# Minibinder mutations against an HPt domain-containing protein

The target is a histidine phosphotransfer (HPt) domain-containing protein from a Bacteroidota bacterium, and the sequence used here may be a single domain of it. The binding site is almost entirely helical, with both hydrophobic and polar side chains.

Target sequence: MNCKEAKSTNNMKGKLYDLSQVKMFLGNDKQQLGNMISIFVSETPLMIQALNDNMQSYNLDEVRFYAHKLKSSIDLFQINGLQQDIRSLEKLAGEKNNVATIQQYVSDITNTLEVVIEEIRKEA

Starting sequence of the 66-residue binder: DEAAAEAIMETFGPGSFQYYAYHRISERYYRLARQLRDSPDADDESRARLRRKIAIHRAMLDDLAD

Structure prediction before any mutation:
């Protein structure tokens, strides 16, 4: 079972995210953390759908917008395997070069986000 | 501060992750700032820790408003 699973740093503890930063920002307020996770879990599938739809229609300005929007939650929840990827996606979608590469970033990011949604739901 | 919150609301919407995060972190930021103001006689290390926390909160607020 030699899997090249998710990115190695994210798999060292078996988690794709780290809540310690957001907990510090919220003063360890469990209700605010739960609310923030709930918004992420409810909102992110809609952003995944939007990324996929706009990629399929080659609306790269909207791909850039949703990549930009996702940076906030990726940074705050320290989804560290995606921090560089989401920034590369935003940059490339703005440059409108390398559509195949942009599509690969969208696919990889959305697949990882789907796993994160399932795992982070357990923390609420 | 209010201008940043308004820009976030117009860009992402009032129910968005960014809007919720901005307001919660902003509330904490100002609470820490008041704590620093109200503890002028605290020791240097305690005040330095508080200043670092305030700076980290400010940096995240700037990122969210970007």
């Amino acid at each position: 079972m030699n899997c090249k699973e998710a990115k190695s740093t994210n798999n060292m503890k078996g988690k794709l995210y780290d809540l310690s930063q957001v907990k510090m920002f919220l003063g360890n307020d469990k209700q605010q953390l739960g609310n923030m996770i709930s918004i992420f879990v409810s909102e992110t599938p809609l952003m995944i759908q939007a990324l996929n739809d706009n990629m399929q229609s080659y609306n790269l300005d909207e791909v850039r917008f949703y990549a930009h929007k996702l940076k906030s939650s990726i940074d705050l929840f320290q989804i560290n395997g995606l921090q560089q990827d989401i920034r590369s996606l935003e940059k490339l979608a703005g440059e409108k070069n390398n559509v195949a590469t942009i599509q690969q970033y969208v696919s990889d990011i959305t697949n990882t986000l789907e796993v994160v949604i399932e795992e982070i739901r357990k923390e609420a | 501060d209010e201008a940043a919150a308004e820009a976030i609301m117009e860009t992402f919407g009032p129910g968005s992750f960014q809007y919720y995060a901005y307001h919660r972190i902003s509330e904490r930021y100002y609470r820490l700032a008041r704590q620093l103001r109200d503890s002028p006689d605290a020791d240097d290390e305690s005040r330095a820790r508080l200043r670092r926390k305030i700076a980290i909160h400010r940096a995240m607020l700037d990122d969210l408003a970007d």

The site has hydrophobic residues such as Phe25, Met36, Phe40 and Leu76, and polar ones such as Gln32, Asn35, Glu43 and Lys69. All structures and outcomes here come from computation, not from an assay. Each step mutates the best design so far and is compared with it. Mutations always refer to the binder.

## Step 1: p.Arg24Leu

Arg24, in the binder's second helix, rests against target Gln32. In terms of predicted binding, p.Arg24Leu makes the binder inferior to the starting design. Leucine touches target Leu26 and Gln32, but binder Phe17, Ile25 and Arg28 each lose some packing. A shorter, uncharged side chain may suit this partly polar spot poorly.

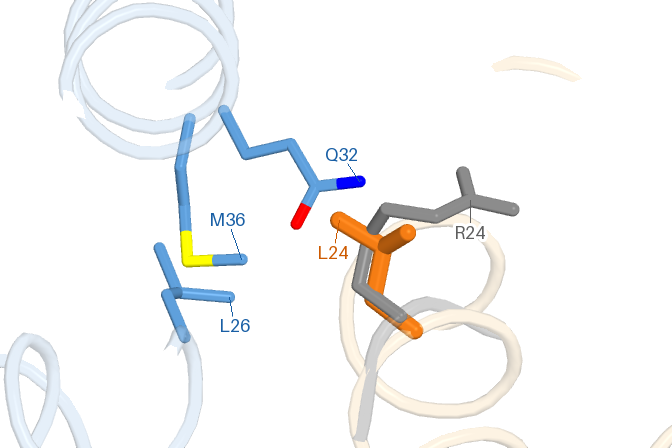
The p.Arg24Leu mutation near target Leu26, Gln32 and Met36, with the old side chain gray, the new one orange and target residues blue. These views use one predicted model apiece and draw its polar contacts as dashes; the text counts only contacts that most of the models share.

## Step 2: p.Arg24Lys

The same arginine beside target Gln32 becomes lysine. Were the binder to take on p.Arg24Lys, no real change in binding would be expected. Lysine keeps the Gln32 contact, and its similar length and charge probably let it stand in. Arg24 is retained.

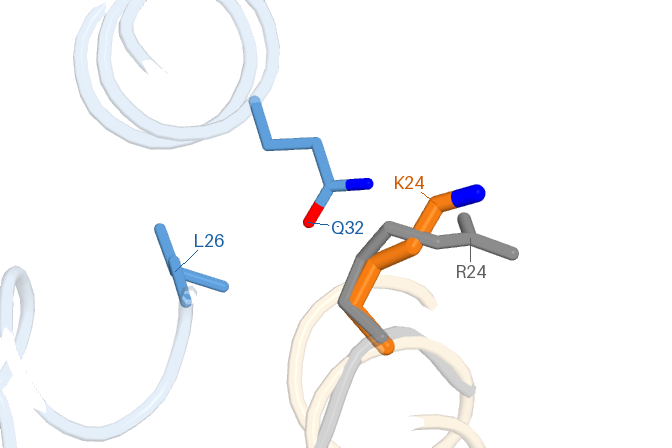
The p.Arg24Lys mutation with target Leu26 and Gln32.

## Step 3: p.Ser16Tyr/p.Met60Trp

Binder Ser16, in a loop, only grazes target Ile39 and Glu43, while Met60 in the third helix lies on target Phe25 and Leu76. On this prediction, the two mutations would make binding weaker. Tyr16 packs against Ile39 and makes a backbone hydrogen bond to Glu43, and Trp60 also reaches target Gln21 and Asp75. However, binder Phe12, Phe17 and Ile25 lose contacts, so the added bulk may shift the binder's seating.

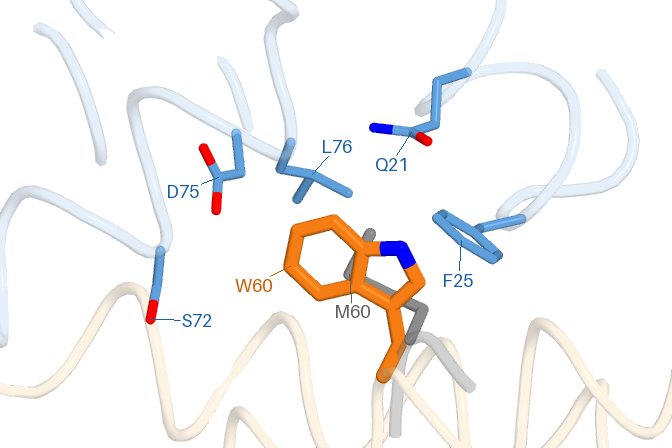
The p.Met60Trp mutation with target Gln21, Phe25, Ser72, Asp75 and Leu76.

## Step 4: p.Arg24Gly/p.Asp41Asn

Binder Arg24 meets target Gln32, whereas loop residue Asp41 has no lasting target contact. Due to this pair, the modelled interaction is severely undermined. Gly24 hardly reaches the target, and Asn41 stays clear of it. Glycine is the likelier cause, since it removes a side chain and tends to destabilize helices, but it is not tested alone.

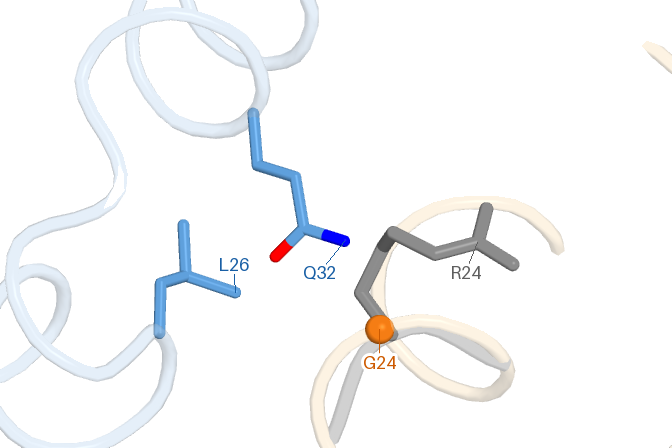
The p.Arg24Gly mutation with target Leu26 and Gln32.

## Step 5: p.Pro40Gly

Binder Pro40 sits in a loop away from the interface. The p.Pro40Gly variant is predicted to bind about the same. Glycine makes no stable target contact either, and any added flexibility seems not to affect the binding face. The mutation is not kept.

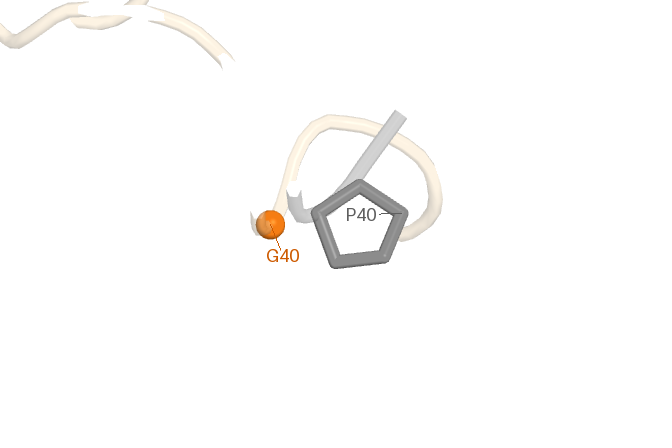
The p.Pro40Gly mutation, with no target residue near enough to draw.

## Step 6: p.Tyr20His/p.Arg24Ser

Binder Tyr20, in the second helix, hydrogen-bonds to target Asn35 and lies against Asn35, Met36 and Ile39. Arg24 touches target Gln32. The computed effect of the pair on binding is negative. His20 keeps Met36 and Ile39 but loses Asn35, and Ser24 only brushes Leu26 and Gln32. Both replacements are shorter, and either could account for the loss.

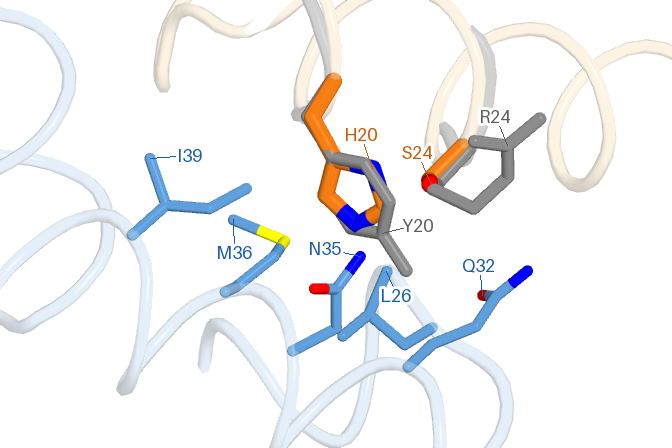
The p.Tyr20His/p.Arg24Ser mutations with target Leu26, Gln32, Asn35, Met36 and Ile39.

## Step 7: p.Ser16Tyr

Binder Ser16, at the fringe of target Ile39 and Glu43, now changes alone. For predicted binding, p.Ser16Tyr leaves the binder far inferior to the starting design. The complex cannot be modelled reliably. A large ring may be hard to accommodate here, though the contacts do not explain why the loss is milder alongside Trp60.

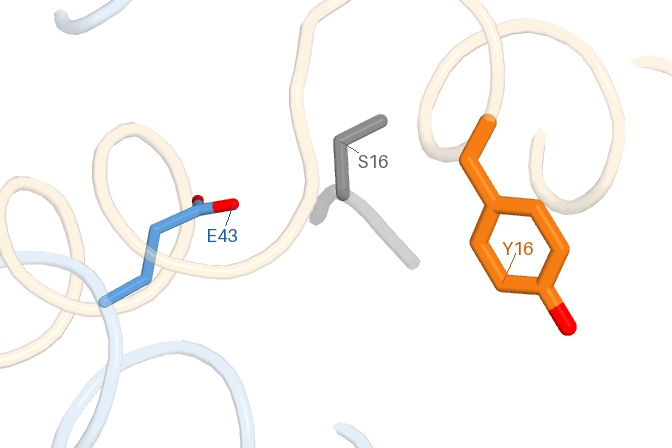
The p.Ser16Tyr variant laid onto the earlier design's pose, with target Glu43.

## Step 8: p.Arg28His/p.Leu64Ile

Binder Arg28, in the second helix, touches target Gly27, and Leu64 in the third touches target Ser72. Were the binder to take on both mutations, the expected result would be improved binding. His28 packs against target Phe25 and Leu26 and hydrogen-bonds to Gln32 and the Leu26 backbone, while Ile64 only skims Ser72. A compact ring with polar nitrogens plausibly suits this mixed surface, although neither mutation is isolated. Both are carried forward in the new best design so far.

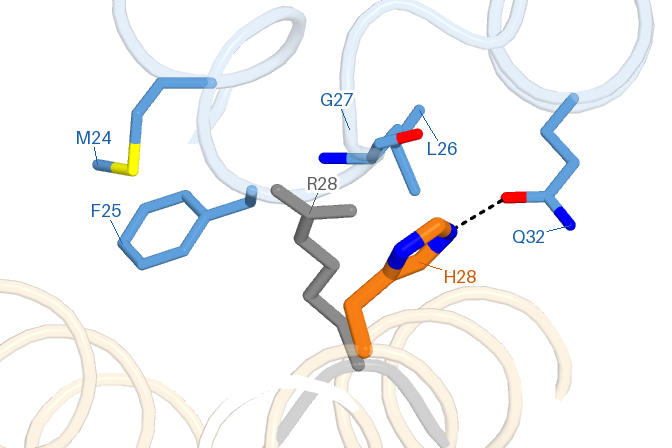
The p.Arg28His mutation with target Met24, Phe25, Leu26, Gly27 and Gln32.

## Step 9: p.Phe12Leu/p.Phe17Ala

Binder Phe12, in the first helix, leans on target His68 and Lys69. Phe17, in the second, nestles among target Met36, Phe40, Ser72, Ser73, Leu76 and Phe77, with a backbone hydrogen bond to Glu43. On this prediction, the pair would make binding much weaker. Leu12 scarcely meets Lys69, and Ala17 keeps only the backbone bond. Emptying the largely hydrophobic pocket is probably the main cost, though both rings are lost together.

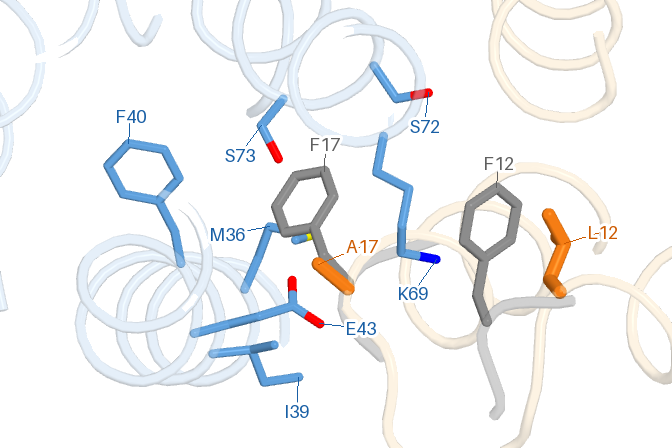
The p.Phe12Leu/p.Phe17Ala mutations with target Met36, Ile39, Phe40, Glu43, Lys69, Ser72 and Ser73.

## Step 10: p.Met60Val

Binder Met60 covers target Phe25 and Leu76. With p.Met60Val, the modelled interaction is essentially undisturbed. Valine reaches both residues, so a smaller side chain appears sufficient. Binder Asp63 is no longer close to the like-charged target Asp75, with no evident benefit. Met60 stays.

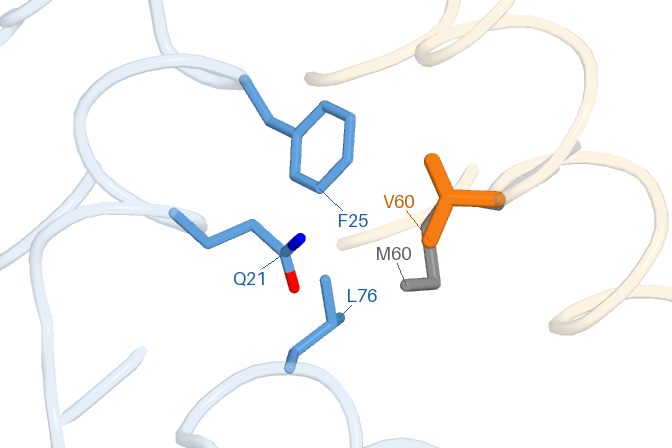
The p.Met60Val mutation with target Gln21, Phe25 and Leu76.

## Step 11: p.Ile25Pro/p.Glu27Asp

In the binder's second helix, Ile25 packs against target Phe25 and Leu76, and Glu27 lightly touches target Gln32. This variant is predicted to bind far worse. No dependable binding pose emerges. Proline lacks the backbone NH that a helix needs and probably distorts this one, though a contribution from Asp27 cannot be excluded.

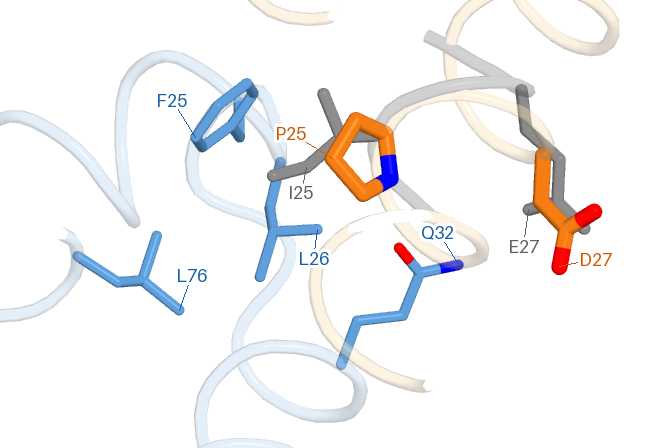
The p.Ile25Pro/p.Glu27Asp mutations with target Phe25, Leu26, Gln32 and Leu76.

## Step 12: p.Phe17Tyr/p.Asp66Tyr

Binder Phe17 fills the pocket around target Phe40, and the C-terminal Asp66 grazes target His68. The computed effect of the pair on binding is strongly negative. Tyr17 stays in the pocket, gaining Ile39 and losing Ser72, while Tyr66 remains marginal. Binder His57 loses a hydrogen bond to the target Phe25 backbone. Burying a hydroxyl among nonpolar side chains may be costly, but the two mutations are not separated.

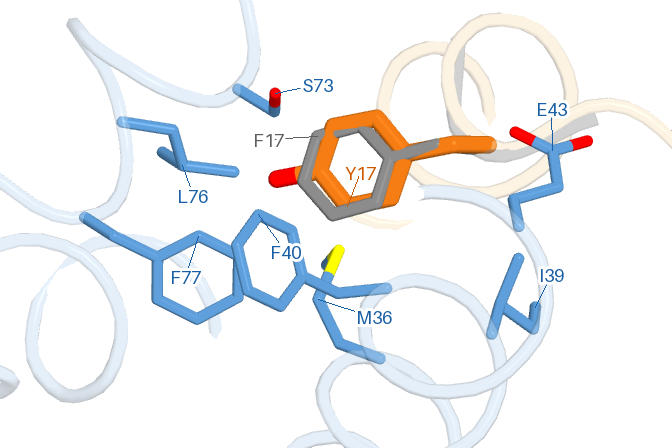
The p.Phe17Tyr mutation with target Met36, Ile39, Phe40, Glu43, Ser73, Leu76 and Phe77.

## Step 13: p.Phe17Arg/p.Ile25Met

Binder Phe17 occupies the target pocket, and Ile25 lies on the neighboring Phe25 and Leu76. In terms of predicted binding, these mutations make the binder far inferior to the best design so far. Its position on the target becomes uncertain. Placing a charge in a hydrophobic pocket is the likelier problem, as methionine is the milder substitution.

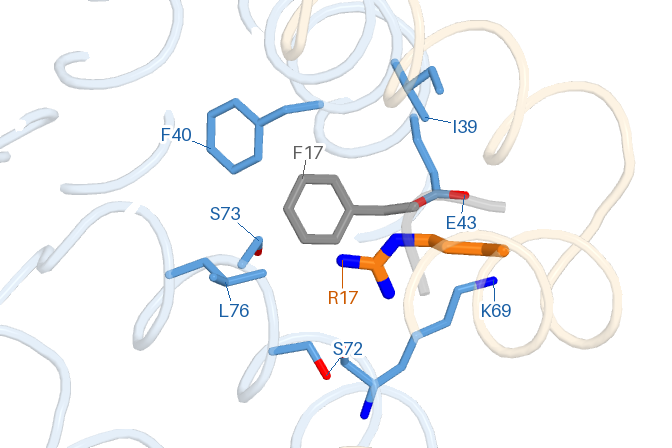
The p.Phe17Arg mutation, with the variant laid onto the earlier design's pose, near target Ile39, Phe40, Glu43, Lys69, Ser72, Ser73 and Leu76.

## Step 14: p.Phe12Tyr

Binder Phe12 rests on target His68 and Lys69. Were the binder to take on p.Phe12Tyr, an improvement in binding would be expected. Tyrosine keeps Lys69 and trades His68 for target Phe65, which binder Thr11 now touches too. No new hydrogen bond appears, so the gain may come from better packing around Phe65. This becomes the best design so far.

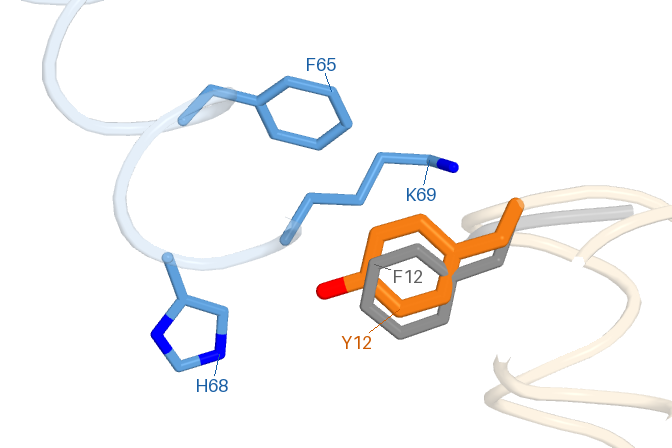
The p.Phe12Tyr mutation with target Phe65, His68 and Lys69.

## Step 15: p.Arg24Gln/p.Ile64Leu

Binder Arg24 contacts target Gln32, and Ile64 skims target Ser72 and Leu76. On this prediction, the pair would make binding weaker. Gln24 adds a hydrogen bond to Gln32, and the restored Leu64 packs against Ser72, so the contacts do not explain the result. Losing the charge at 24 or the isoleucine at 64 could be responsible.

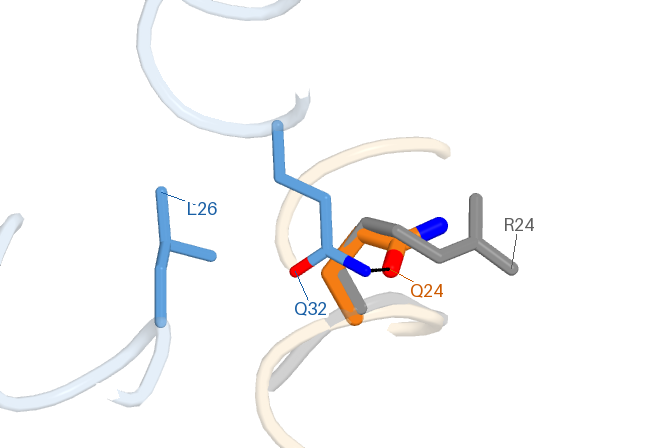
The p.Arg24Gln mutation with target Leu26 and Gln32.

## Step 16: p.Met60Lys

Binder Met60 again starts on target Phe25 and Leu76. With p.Met60Lys, the modelled interaction is about as strong as before. Lysine keeps both contacts, presumably through its hydrocarbon stem, with the charged tip free to face solvent. The mutation is not adopted.

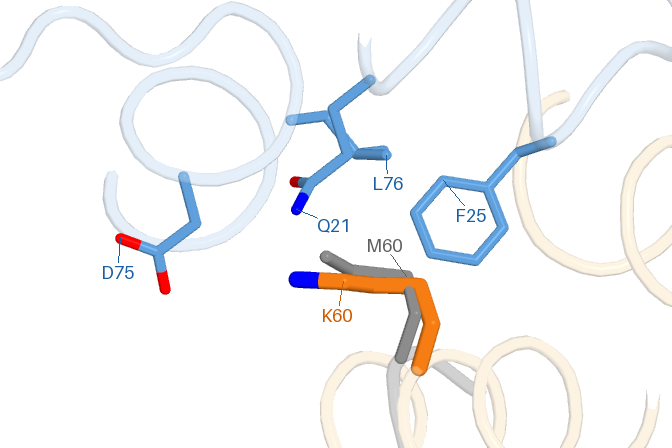
The p.Met60Lys mutation with target Gln21, Phe25, Asp75 and Leu76.

## Step 17: p.Tyr20Phe/p.Arg24Glu

Binder Tyr20 hydrogen-bonds to target Asn35, and Arg24 lies beside target Gln32. This variant is predicted to bind worse. Phe20 keeps the packing but loses the hydrogen bond, and Glu24 touches Leu26 and Gln32. Binder His28 swaps its bonds to target Leu26 and Gln32 for bonds to the Met24 and Phe25 backbone. The missing hydroxyl, the reversed charge or both may be the cause.

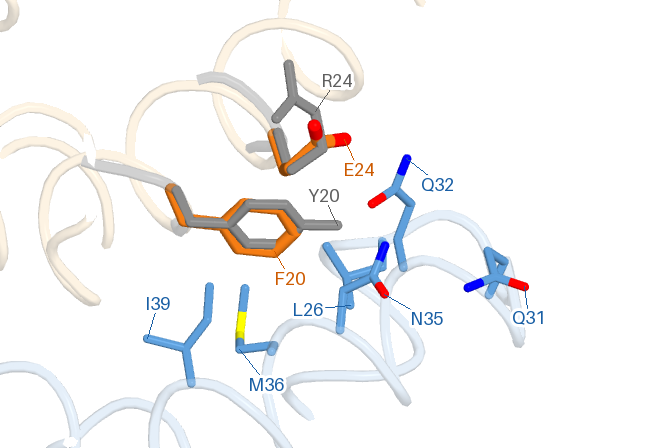
The p.Tyr20Phe/p.Arg24Glu mutations with target Leu26, Gln31, Gln32, Asn35, Met36 and Ile39.

## Step 18: p.Phe17Trp

Binder Phe17 sits in the pocket lined by target Met36, Phe40, Leu76 and Phe77. The computed effect of p.Phe17Trp on binding is negative. Tryptophan keeps the pocket contacts, adds Ile39 and hydrogen-bonds to the Met36 backbone, but binder Thr11 loses target Phe65. The larger ring may fit only by displacing the binder a little.

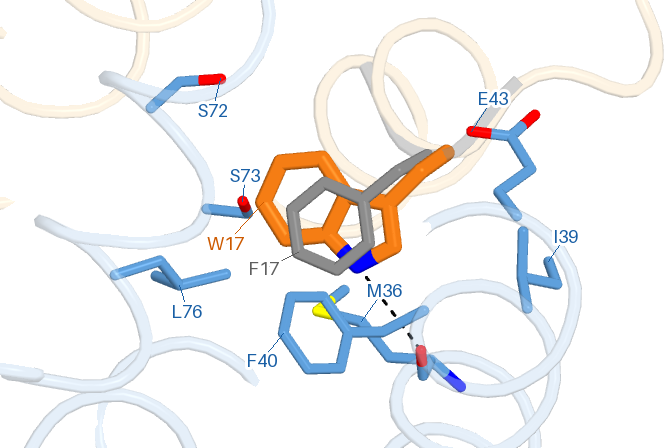
The p.Phe17Trp mutation with target Met36, Ile39, Phe40, Glu43, Ser72, Ser73 and Leu76.

## The final design and the target's preferences

The best design overall comes from step 14 and carries p.Phe12Tyr/p.Arg28His/p.Leu64Ile. It is predicted to bind far better than the starting design, and its interface is modelled with confidence.

Final sequence: DEAAAEAIMETYGPGSFQYYAYHRISEHYYRLARQLRDSPDADDESRARLRRKIAIHRAMLDDIAD

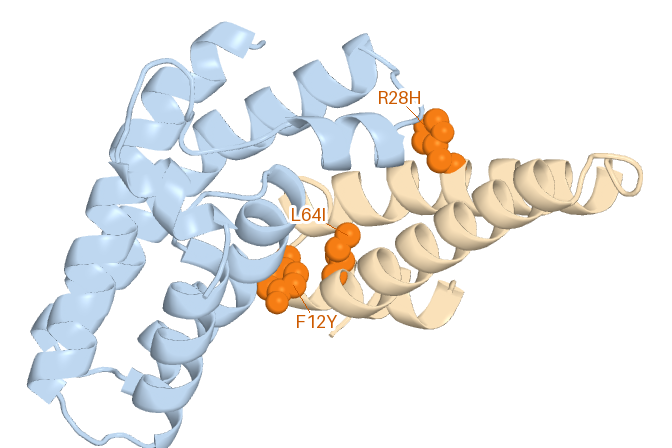
The final complex, with the target pale blue, the binder pale orange and the side chains that differ from the start as orange spheres.

The predictions favor phenylalanine at binder position 17, anchored in the pocket around target Phe40. Every variant replacing it fares worse, although only tryptophan is tested alone. Target Phe25 and Leu76 form a second hydrophobic patch, covered by binder Ile25 and Met60. Position 60 is tolerant, accepting valine or lysine.

Around these, the predictions favor Tyr12 against target Phe65 and Lys69, and a long, positively charged side chain at 24 beside target Gln32. With less certainty, because they change only in pairs, they favor Tyr20 bonded to target Asn35, and His28 at target Leu26 and Gln32 together with Ile64.

They disfavor tyrosine at 16 and suggest avoiding glycine at 24, proline at 25 and a charge at 17. Extra contacts do not ensure stronger predicted binding, particularly when a larger side chain gains them as others are lost.